# Side-chain recognition in a minibinder against SsrA-binding protein

The starting design was a 63-residue helical minibinder directed at SsrA-binding protein from Candidatus Saccharibacteria. All structures and binding outcomes described here were computed, and none was measured.

Target sequence: MVKKRPEPPSIVNRRAFYDYHVQTQNELTAGMVLSGAEVRAIRDGRANLKGAFVSVKNDELWLNNASLSLRASGPGNDITVDSRPRKLLASKKQISDLIKAKQSGLTIVPIKILAGGRYIKAVIAPAKGKKTYDKRQVLKKRAEMRDIRQADKLRRKATT

Starting binder sequence: SKEAEEELYNILLAIGKQLDDDDFQIVPQELMEAAMKLGNDVLFNIILRAFEQADEEAAEENQ

In silico complex, binder last:
Amino acid sequence: MVKKRPEPPSIVNRRAFYDYHVQTQNELTAGMVLSGAEVRAIRDGRANLKGAFVSVKNDELWLNNASLSLRASGPGNDITVDSRPRKLLASKKQISDLIKAKQSGLTIVPIKILAGGRYIKAVIAPAKGKKTYDKRQVLKKRAEMRDIRQADKLRRKATT
Amino acid sequence: SKEAEEELYNILLAIGKQLDDDDFQIVPQELMEAAMKLGNDVLFNIILRAFEQADEEAAEENQ
């Protein structure tokens, strides 16, 4: 009986669907240009995709603001957080499709990094930023609570 | 030609089966970067297909 390969581990951008309307129907999987230390960090789950995005420069895709915790070799065992841009590997057709999405006003966000195989890949998708109505309602509620507290304060003074 | 494409795929598959884990990230990374510089999506996809197949076959043998 052939053993079933376990589901590959992945690093999920937990903020992607909260912060964006993600076009999951248009997602694509791209390779990544990584050093050995970066591969180890990703496979150990020492990566954070919150706030990460994909930019286009000279018809190349770049993953920005993806933080990897890199362990220095040698004494001290220092950990350095590295969020430098990392090149993505995609076909010309895939890059062209994403350029068109950016031209239409969309952003491109990483959804997850697939770390289970020997070849690490990133899943990315076009997305539209959400309005901050939740932030507005929080600020409105804070202002309303402040006004209620001020009204109570004035009322208490009047009854002294 | 299709014949040349299939021969290239088989060569890359054989190479992928021989690579250790360190080289299995670096080699296809460099090859796909080269295909991107050439603007050659056929080459890009052949490289990707071959190395994905090599990884899949290695996983099946590791039981």

The binder's second helix lay across target V33, L89 and Y119, with binder Q25 and Q29 hydrogen-bonded to the target's backbone. Early in the third helix, binder D41 and F44 met the target segment from L89 to K93. Elsewhere, binder L19, D21, F24 and D55 gathered around target R118. Each design was made from, and compared with, the best one so far, called the reference. Substitutions always refer to the binder.

## 1. M32F/F44L

M32F/F44L was predicted to be strongly deleterious. Binder M32 had rested against target L89 and Y119, and binder F44 against target L89, A90 and S91. The variant could not be placed reliably on the target. Both new residues were hydrophobic, so shape probably mattered, although the effects of the two could not be separated.

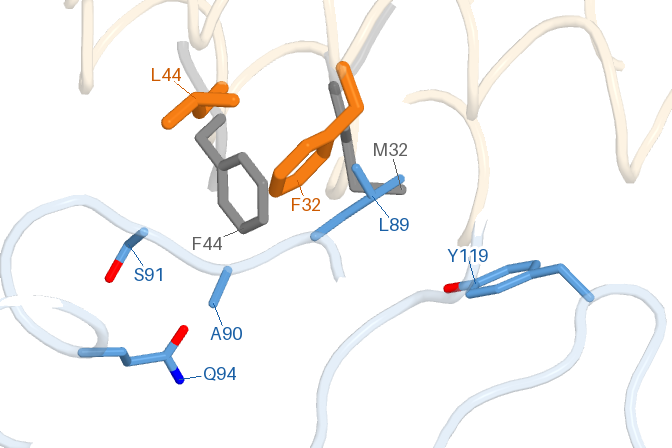
M32F/F44L beside target L89, A90, S91 and Y119, with old side chains in gray, new ones in orange and target residues in blue. Dashes in these pictures mark polar contacts in a single prediction; only those that persist from model to model count as bonds in the text.

## 2. P28W/A58V

P28W/A58V was expected to enhance affinity and became the reference. Binder P28 had touched only target Y119, whereas the tryptophan also reached target G31 and L89. Binder residue 58 merely grazed target R118 before and after. Wider nonpolar coverage, or removal of a proline from a helix, may have helped, but neither substitution was tested alone.

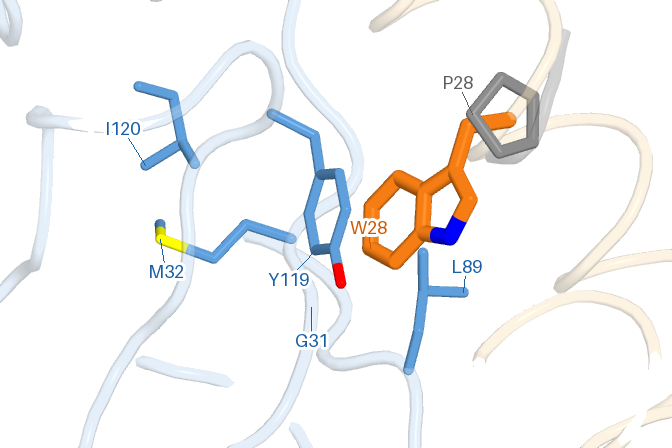
P28W near target G31, L89 and Y119.

## 3. D20Q/D55K

D20Q/D55K was expected to reduce affinity sharply. In the reference, the backbone of binder D20 hydrogen-bonded to target R118, while binder D55 lay against that arginine and bonded to its backbone. No dependable binding mode emerged for the variant. Removing two acids and adding a lysine beside an arginine plausibly made the electrostatics unfavorable.

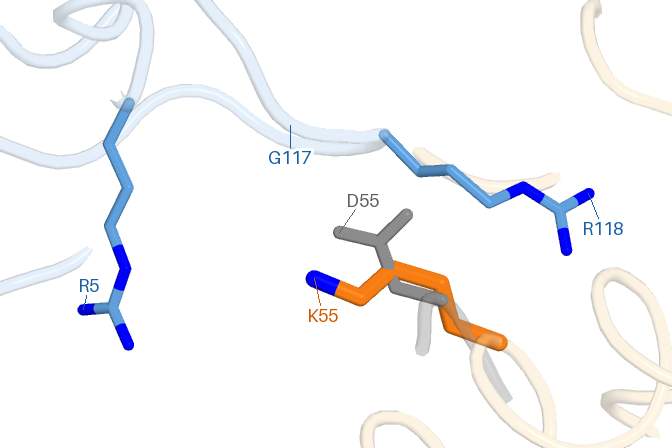
D55K near target G117 and R118.

## 4. E33W

The single substitution E33W was predicted to be harmful. Binder E33 had touched target V33 and K87 and formed a salt bridge with the lysine. Tryptophan lay against target E60, K87 and L89 but could not pair charges. The new packing apparently failed to repay the loss of the salt bridge and the valine contact.

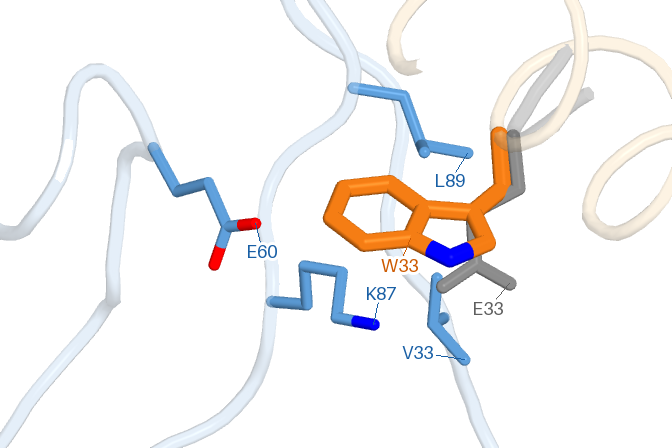
E33W among target V33, E60, K87 and L89.

## 5. F24M/E52D

F24M/E52D was predicted to be neutral, and the reference was retained. Methionine at binder position 24 covered target R118 and Y119, as phenylalanine had. The shorter acid at binder position 52 kept the salt bridge to target K121 and exchanged packing on target Y119 for hydrogen bonds. Each replacement seems to have done roughly the work of its predecessor.

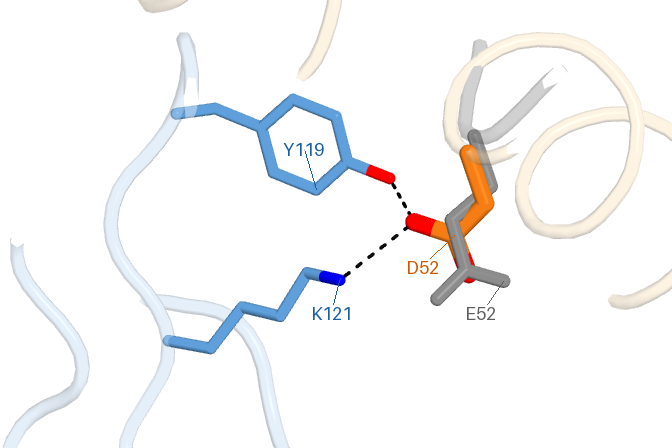
E52D beside target Y119 and K121.

## 6. D21T/F24T

D21T/F24T was predicted to be beneficial and was adopted as the reference. Binder residue 21 gave up its salt bridge to target R118. At binder position 24, threonine lost the ring's contact with target Y119 but stayed against R118 and hydrogen-bonded to it.

Nearby, binder D55 gained a salt bridge to that arginine and binder F51 settled on target Y119, while binder E52 lost its contacts with target Y119 and K121. A small hydroxyl-bearing residue may have suited the arginine better than a bulky ring, though the gain belonged to the pair.

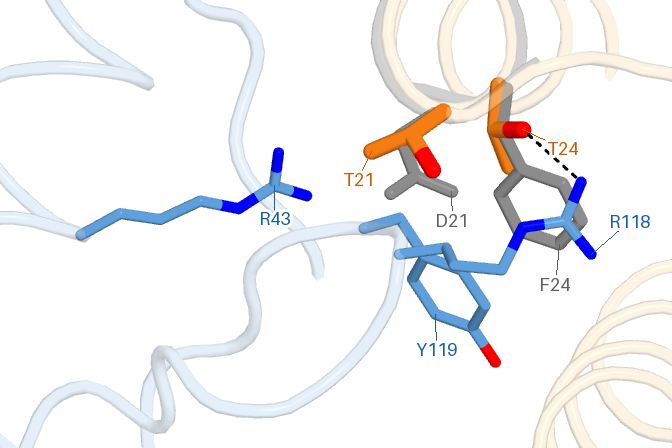
F24T and D21T near target R43, R118 and Y119.

## 7. G16Y/F44M

G16Y/F44M was markedly inferior by the score. Tyrosine at binder position 16 preserved the backbone hydrogen bond to target R118 and added packing there. Methionine at binder position 44 kept target A90 and S91 but no longer reached L89. Binder D41 also lost its contact with target S91 and its bond to the K93 backbone, suggesting that the phenylalanine had helped seat its neighbor. A cost from replacing the glycine remained possible.

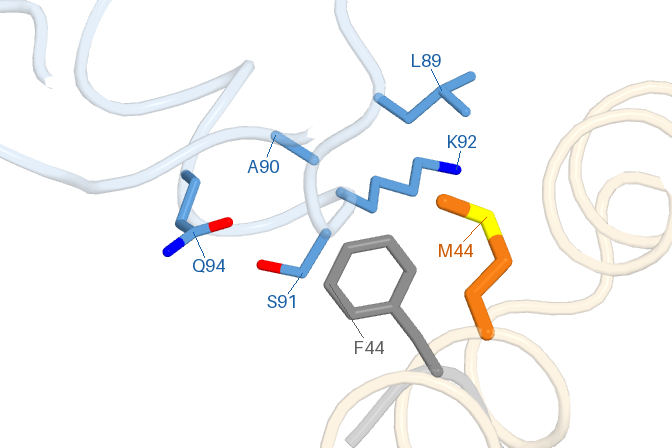
F44M beside target L89, A90, S91 and K92.

## 8. D20Y/F44T

D20Y/F44T was expected to reduce affinity. Binder D20 had no persistent target contact in this reference, and tyrosine only brushed target R118. Threonine at binder position 44 held none of the phenylalanine's contacts with target L89, A90 and S91, probably because it was too short. Binder D41 again loosened from target S91 and K93, and binder D55 lost its salt bridge to target R118.

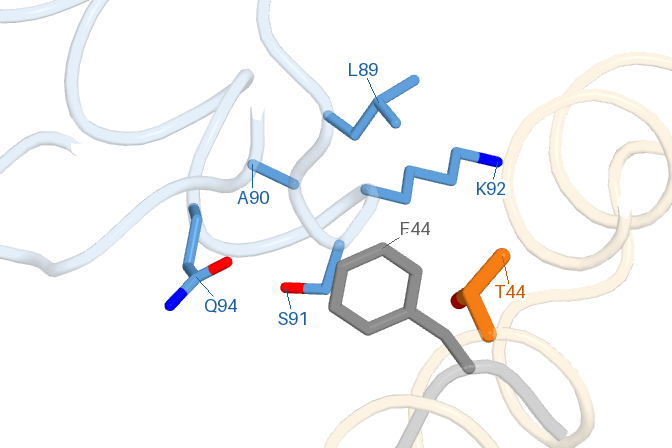
F44T near target L89, A90, S91 and K92.

## 9. T21D/W28S

T21D/W28S was predicted to be harmless, but offered no advance on the reference. Aspartate at binder position 21 formed salt bridges with target R43 and R118. Serine at binder position 28 surrendered the packing on target G31 and L89 and scarcely reached Y119. Binder T24 and M32 both gained contact with that tyrosine, so charge pairing or repacking could have offset the missing ring.

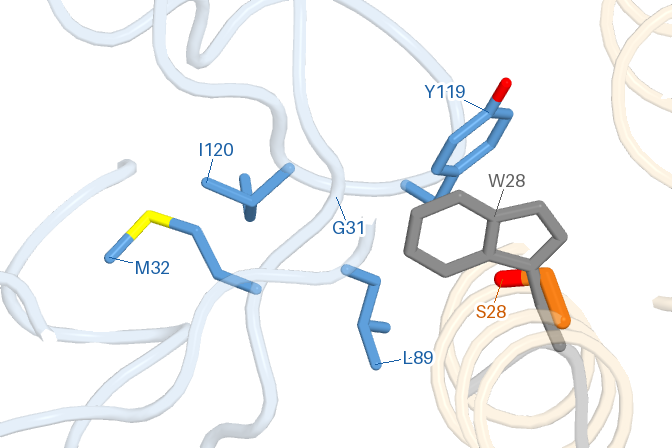
W28S near target G31, L89 and Y119.

## 10. M32Y/F51Y

M32Y/F51Y was predicted to be very harmful. Binder M32 had lain on target L89, and binder F51 on target Y119, but the variant had no well-defined position on the target. Burying a hydroxyl without a partner could be costly at either site. This was also the second large loss involving a ring at position 32, hinting that flexible methionine fitted better there.

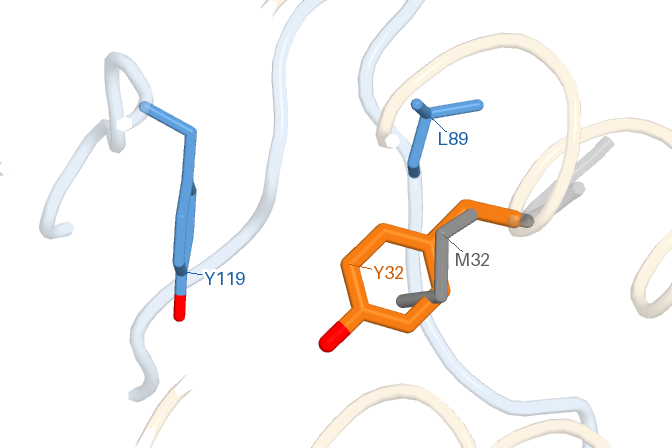
M32Y beside target L89 and Y119.

## 11. W28S

W28S alone was predicted to be neutral and was not carried forward. The serine again lost target G31 and L89 and only skimmed Y119. Meanwhile binder T21, T24 and Q25 gained packing on target R118, Y119 and I120, respectively. The salt bridges of design 9 were therefore unnecessary for tolerating serine, and the tryptophan's broad contact apparently brought little net benefit.

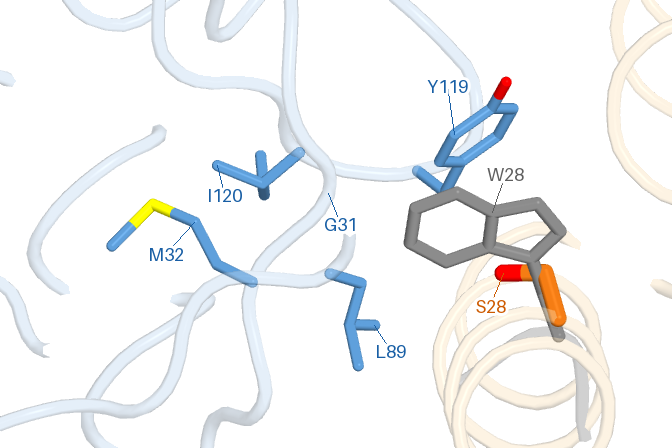
W28S with target G31, L89, Y119 and I120.

## 12. W28L/F44T

W28L/F44T was inferior by the score. Leucine at binder position 28 retained only target Y119, and threonine at binder position 44 only target S91, so both let go of target L89. Binder T24 lost its hydrogen bond, and binder D55 its salt bridge, to target R118. Since position 28 had tolerated even serine, F44T was the likelier cause.

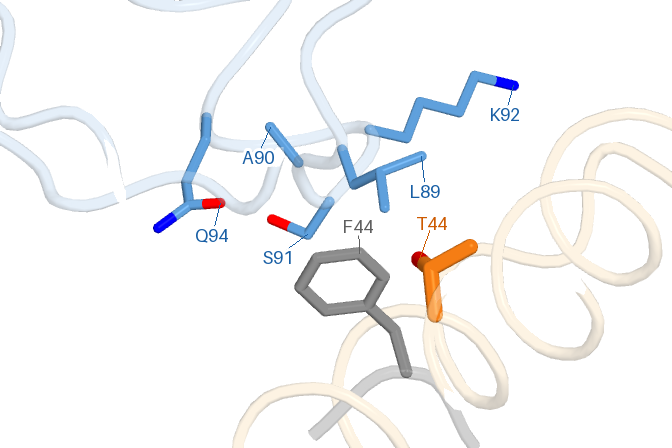
F44T beside target L89, A90 and S91.

## 13. D41F/F51I

D41F/F51I was expected to reduce affinity greatly. Phenylalanine at binder position 41 still lay on target S91 and K92, but the aspartate's hydrogen bonds to the backbone of target K92 and K93 vanished. Isoleucine at binder position 51 kept contact with target Y119, while binder W28 slipped off target G31 and L89. A carboxylate is well suited to exposed backbone NH groups at the start of a helix, and its removal plausibly explained much of the loss.

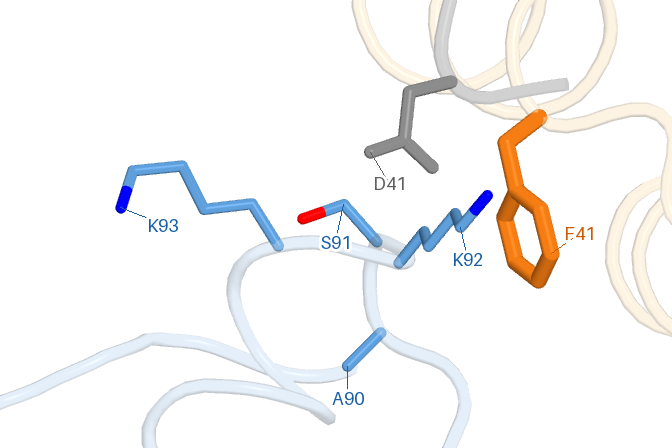
D41F against target S91, K92 and K93.

## 14. L48M/F51K

L48M/F51K was predicted to be severely deleterious. Binder L48 had been at the fringe of target Y119, with binder F51 resting directly on it. The variant yielded no trustworthy complex. Lysine may have been a poor substitute for a nonpolar ring so close to target R118, although either substitution could also have disturbed the binder's own packing.

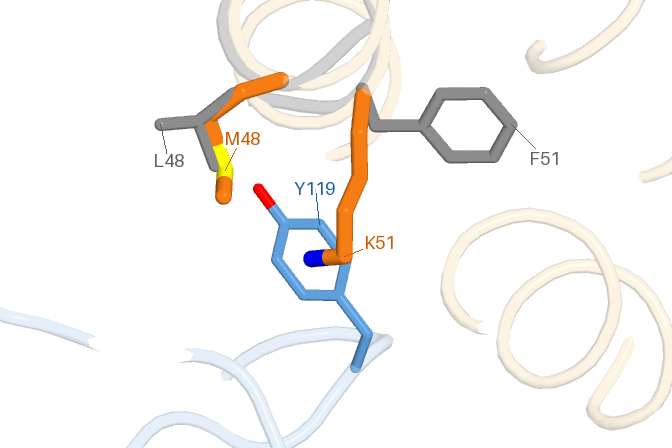
L48M/F51K near target Y119, with the variant laid onto the earlier design's pose.

## 15. D41N/F44Y

D41N/F44Y, though chemically conservative, was far inferior by the score. Asparagine at binder position 41 touched only target K92 and made neither of the aspartate's backbone bonds. Tyrosine at binder position 44 hydrogen-bonded to the backbone of target L89, A90 and S91, yet both it and binder M32 lost their packing on L89. The new bonds evidently did not compensate, suggesting that this site preferred a charged acceptor beside a nonpolar ring.

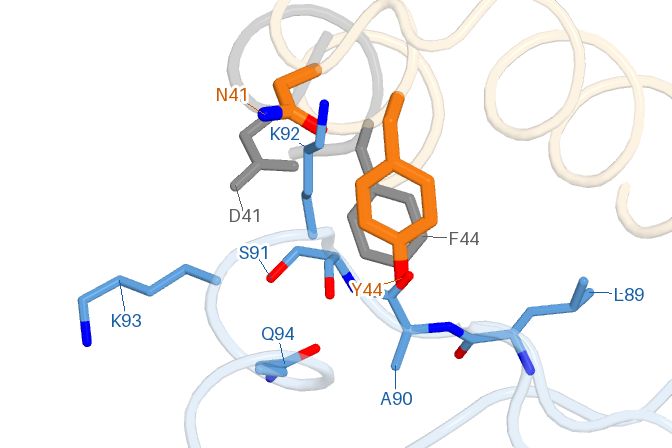
F44Y and D41N along the target segment from L89 to Q94.

## 16. T21D/D22E

T21D/D22E was predicted to be neutral, leaving the reference unchanged. Aspartate at binder position 21 restored a salt bridge to target R118, while neither acid at binder position 22 engaged the target consistently. The ion pair may have gained little over the hydration it displaced. The result also hinted that F24T had been the more useful half of design 6.

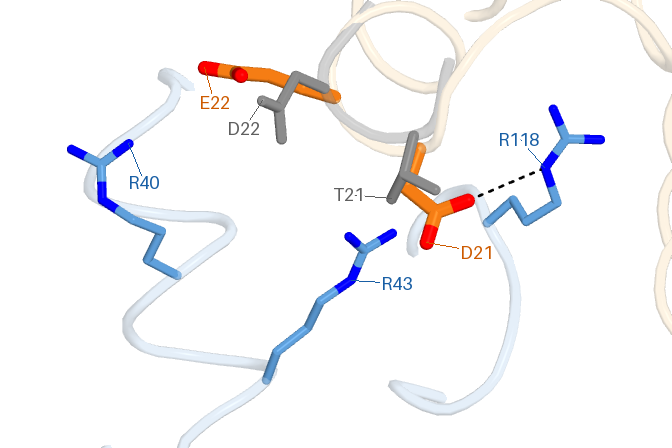
T21D/D22E near target R40, R43 and R118.

## 17. W28F

W28F was expected to enhance affinity and became the reference. Phenylalanine at binder position 28 kept target L89 and Y119 while releasing G31, and binder T21 gained packing on target R118. Given that serine had matched tryptophan, the larger ring may have carried a steric cost that cancelled its benefit. The smaller ring could have bridged the two hydrophobic side chains more comfortably.

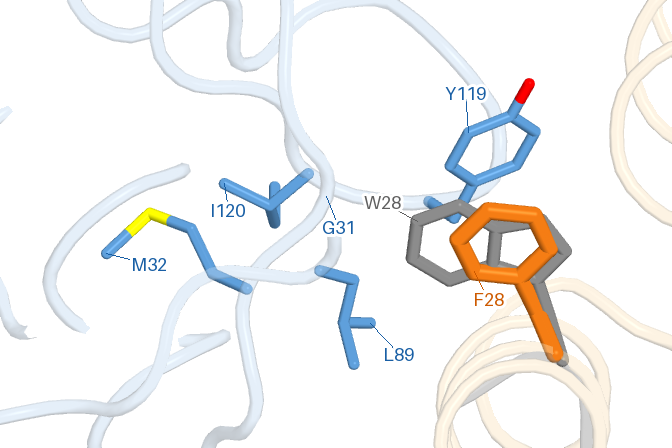
W28F among target G31, L89 and Y119.

## 18. K17R/L19Y

K17R/L19Y was predicted to be highly deleterious. Binder residue 17 made only marginal contact with target R118 as either lysine or arginine. Binder L19 had hydrogen-bonded to R118 through its backbone, and that bond disappeared with tyrosine. New salt bridges from binder D22 to target R43 and from binder D55 to target K121 did not rescue the design. The binder's loop may have shifted, but the contacts alone did not explain so large a loss.

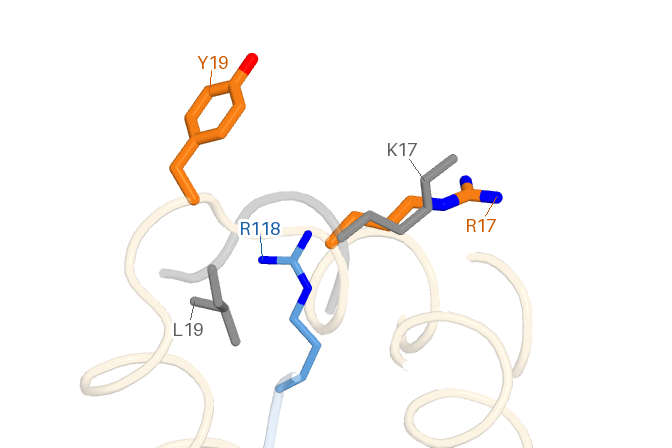
L19Y and K17R near target R118, with the old binder laid onto the new pose.

## The final design and what the target favors

Design 17 was the best overall. It differed from the start by D21T/F24T/P28F/A58V, had a confidently modelled interface, and was expected to bind with much higher affinity.

Final binder sequence: SKEAEEELYNILLAIGKQLDTDDTQIVFQELMEAAMKLGNDVLFNIILRAFEQADEEVAEENQ

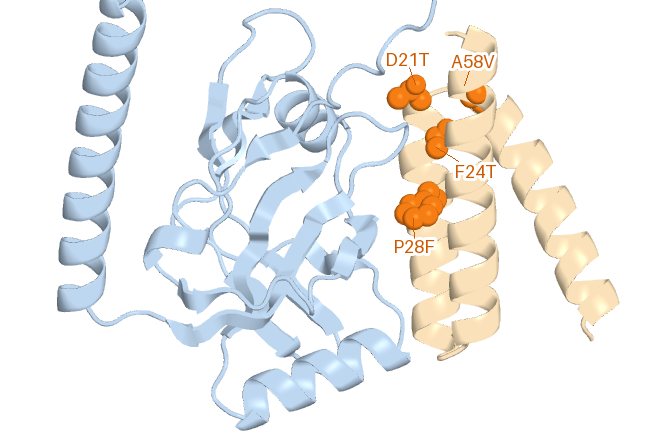
The final complex, with the target in pale blue, the binder in pale orange and the side chains that differ from the start as orange spheres.

The predictions favored nonpolar cover for target L89 and Y119, supplied by binder F28, M32, M36, F44 and F51. Phenylalanine was the best residue tried at position 28. Every design that replaced binder M32, D41, F44 or F51 fared worse, although each carried a second substitution. Polar partners held the borders of this patch: binder D41 at the backbone of target K92 and K93, and binder E33 at target K87. Binder Q25 and Q29 kept their bonds to the target's backbone but were never varied.

Around target R118, the predictions favored a small hydrogen-bonding residue at binder position 24, an acid at 55, and a loop that offered backbone bonds from G16 and L19. Binder position 21 accepted either threonine or aspartate. They argued against rings at binder positions 32 and 33, lysine at 51 or 55, tyrosine at 16 or 19, and any trade of the D41 carboxylate or the F44 ring for other contacts.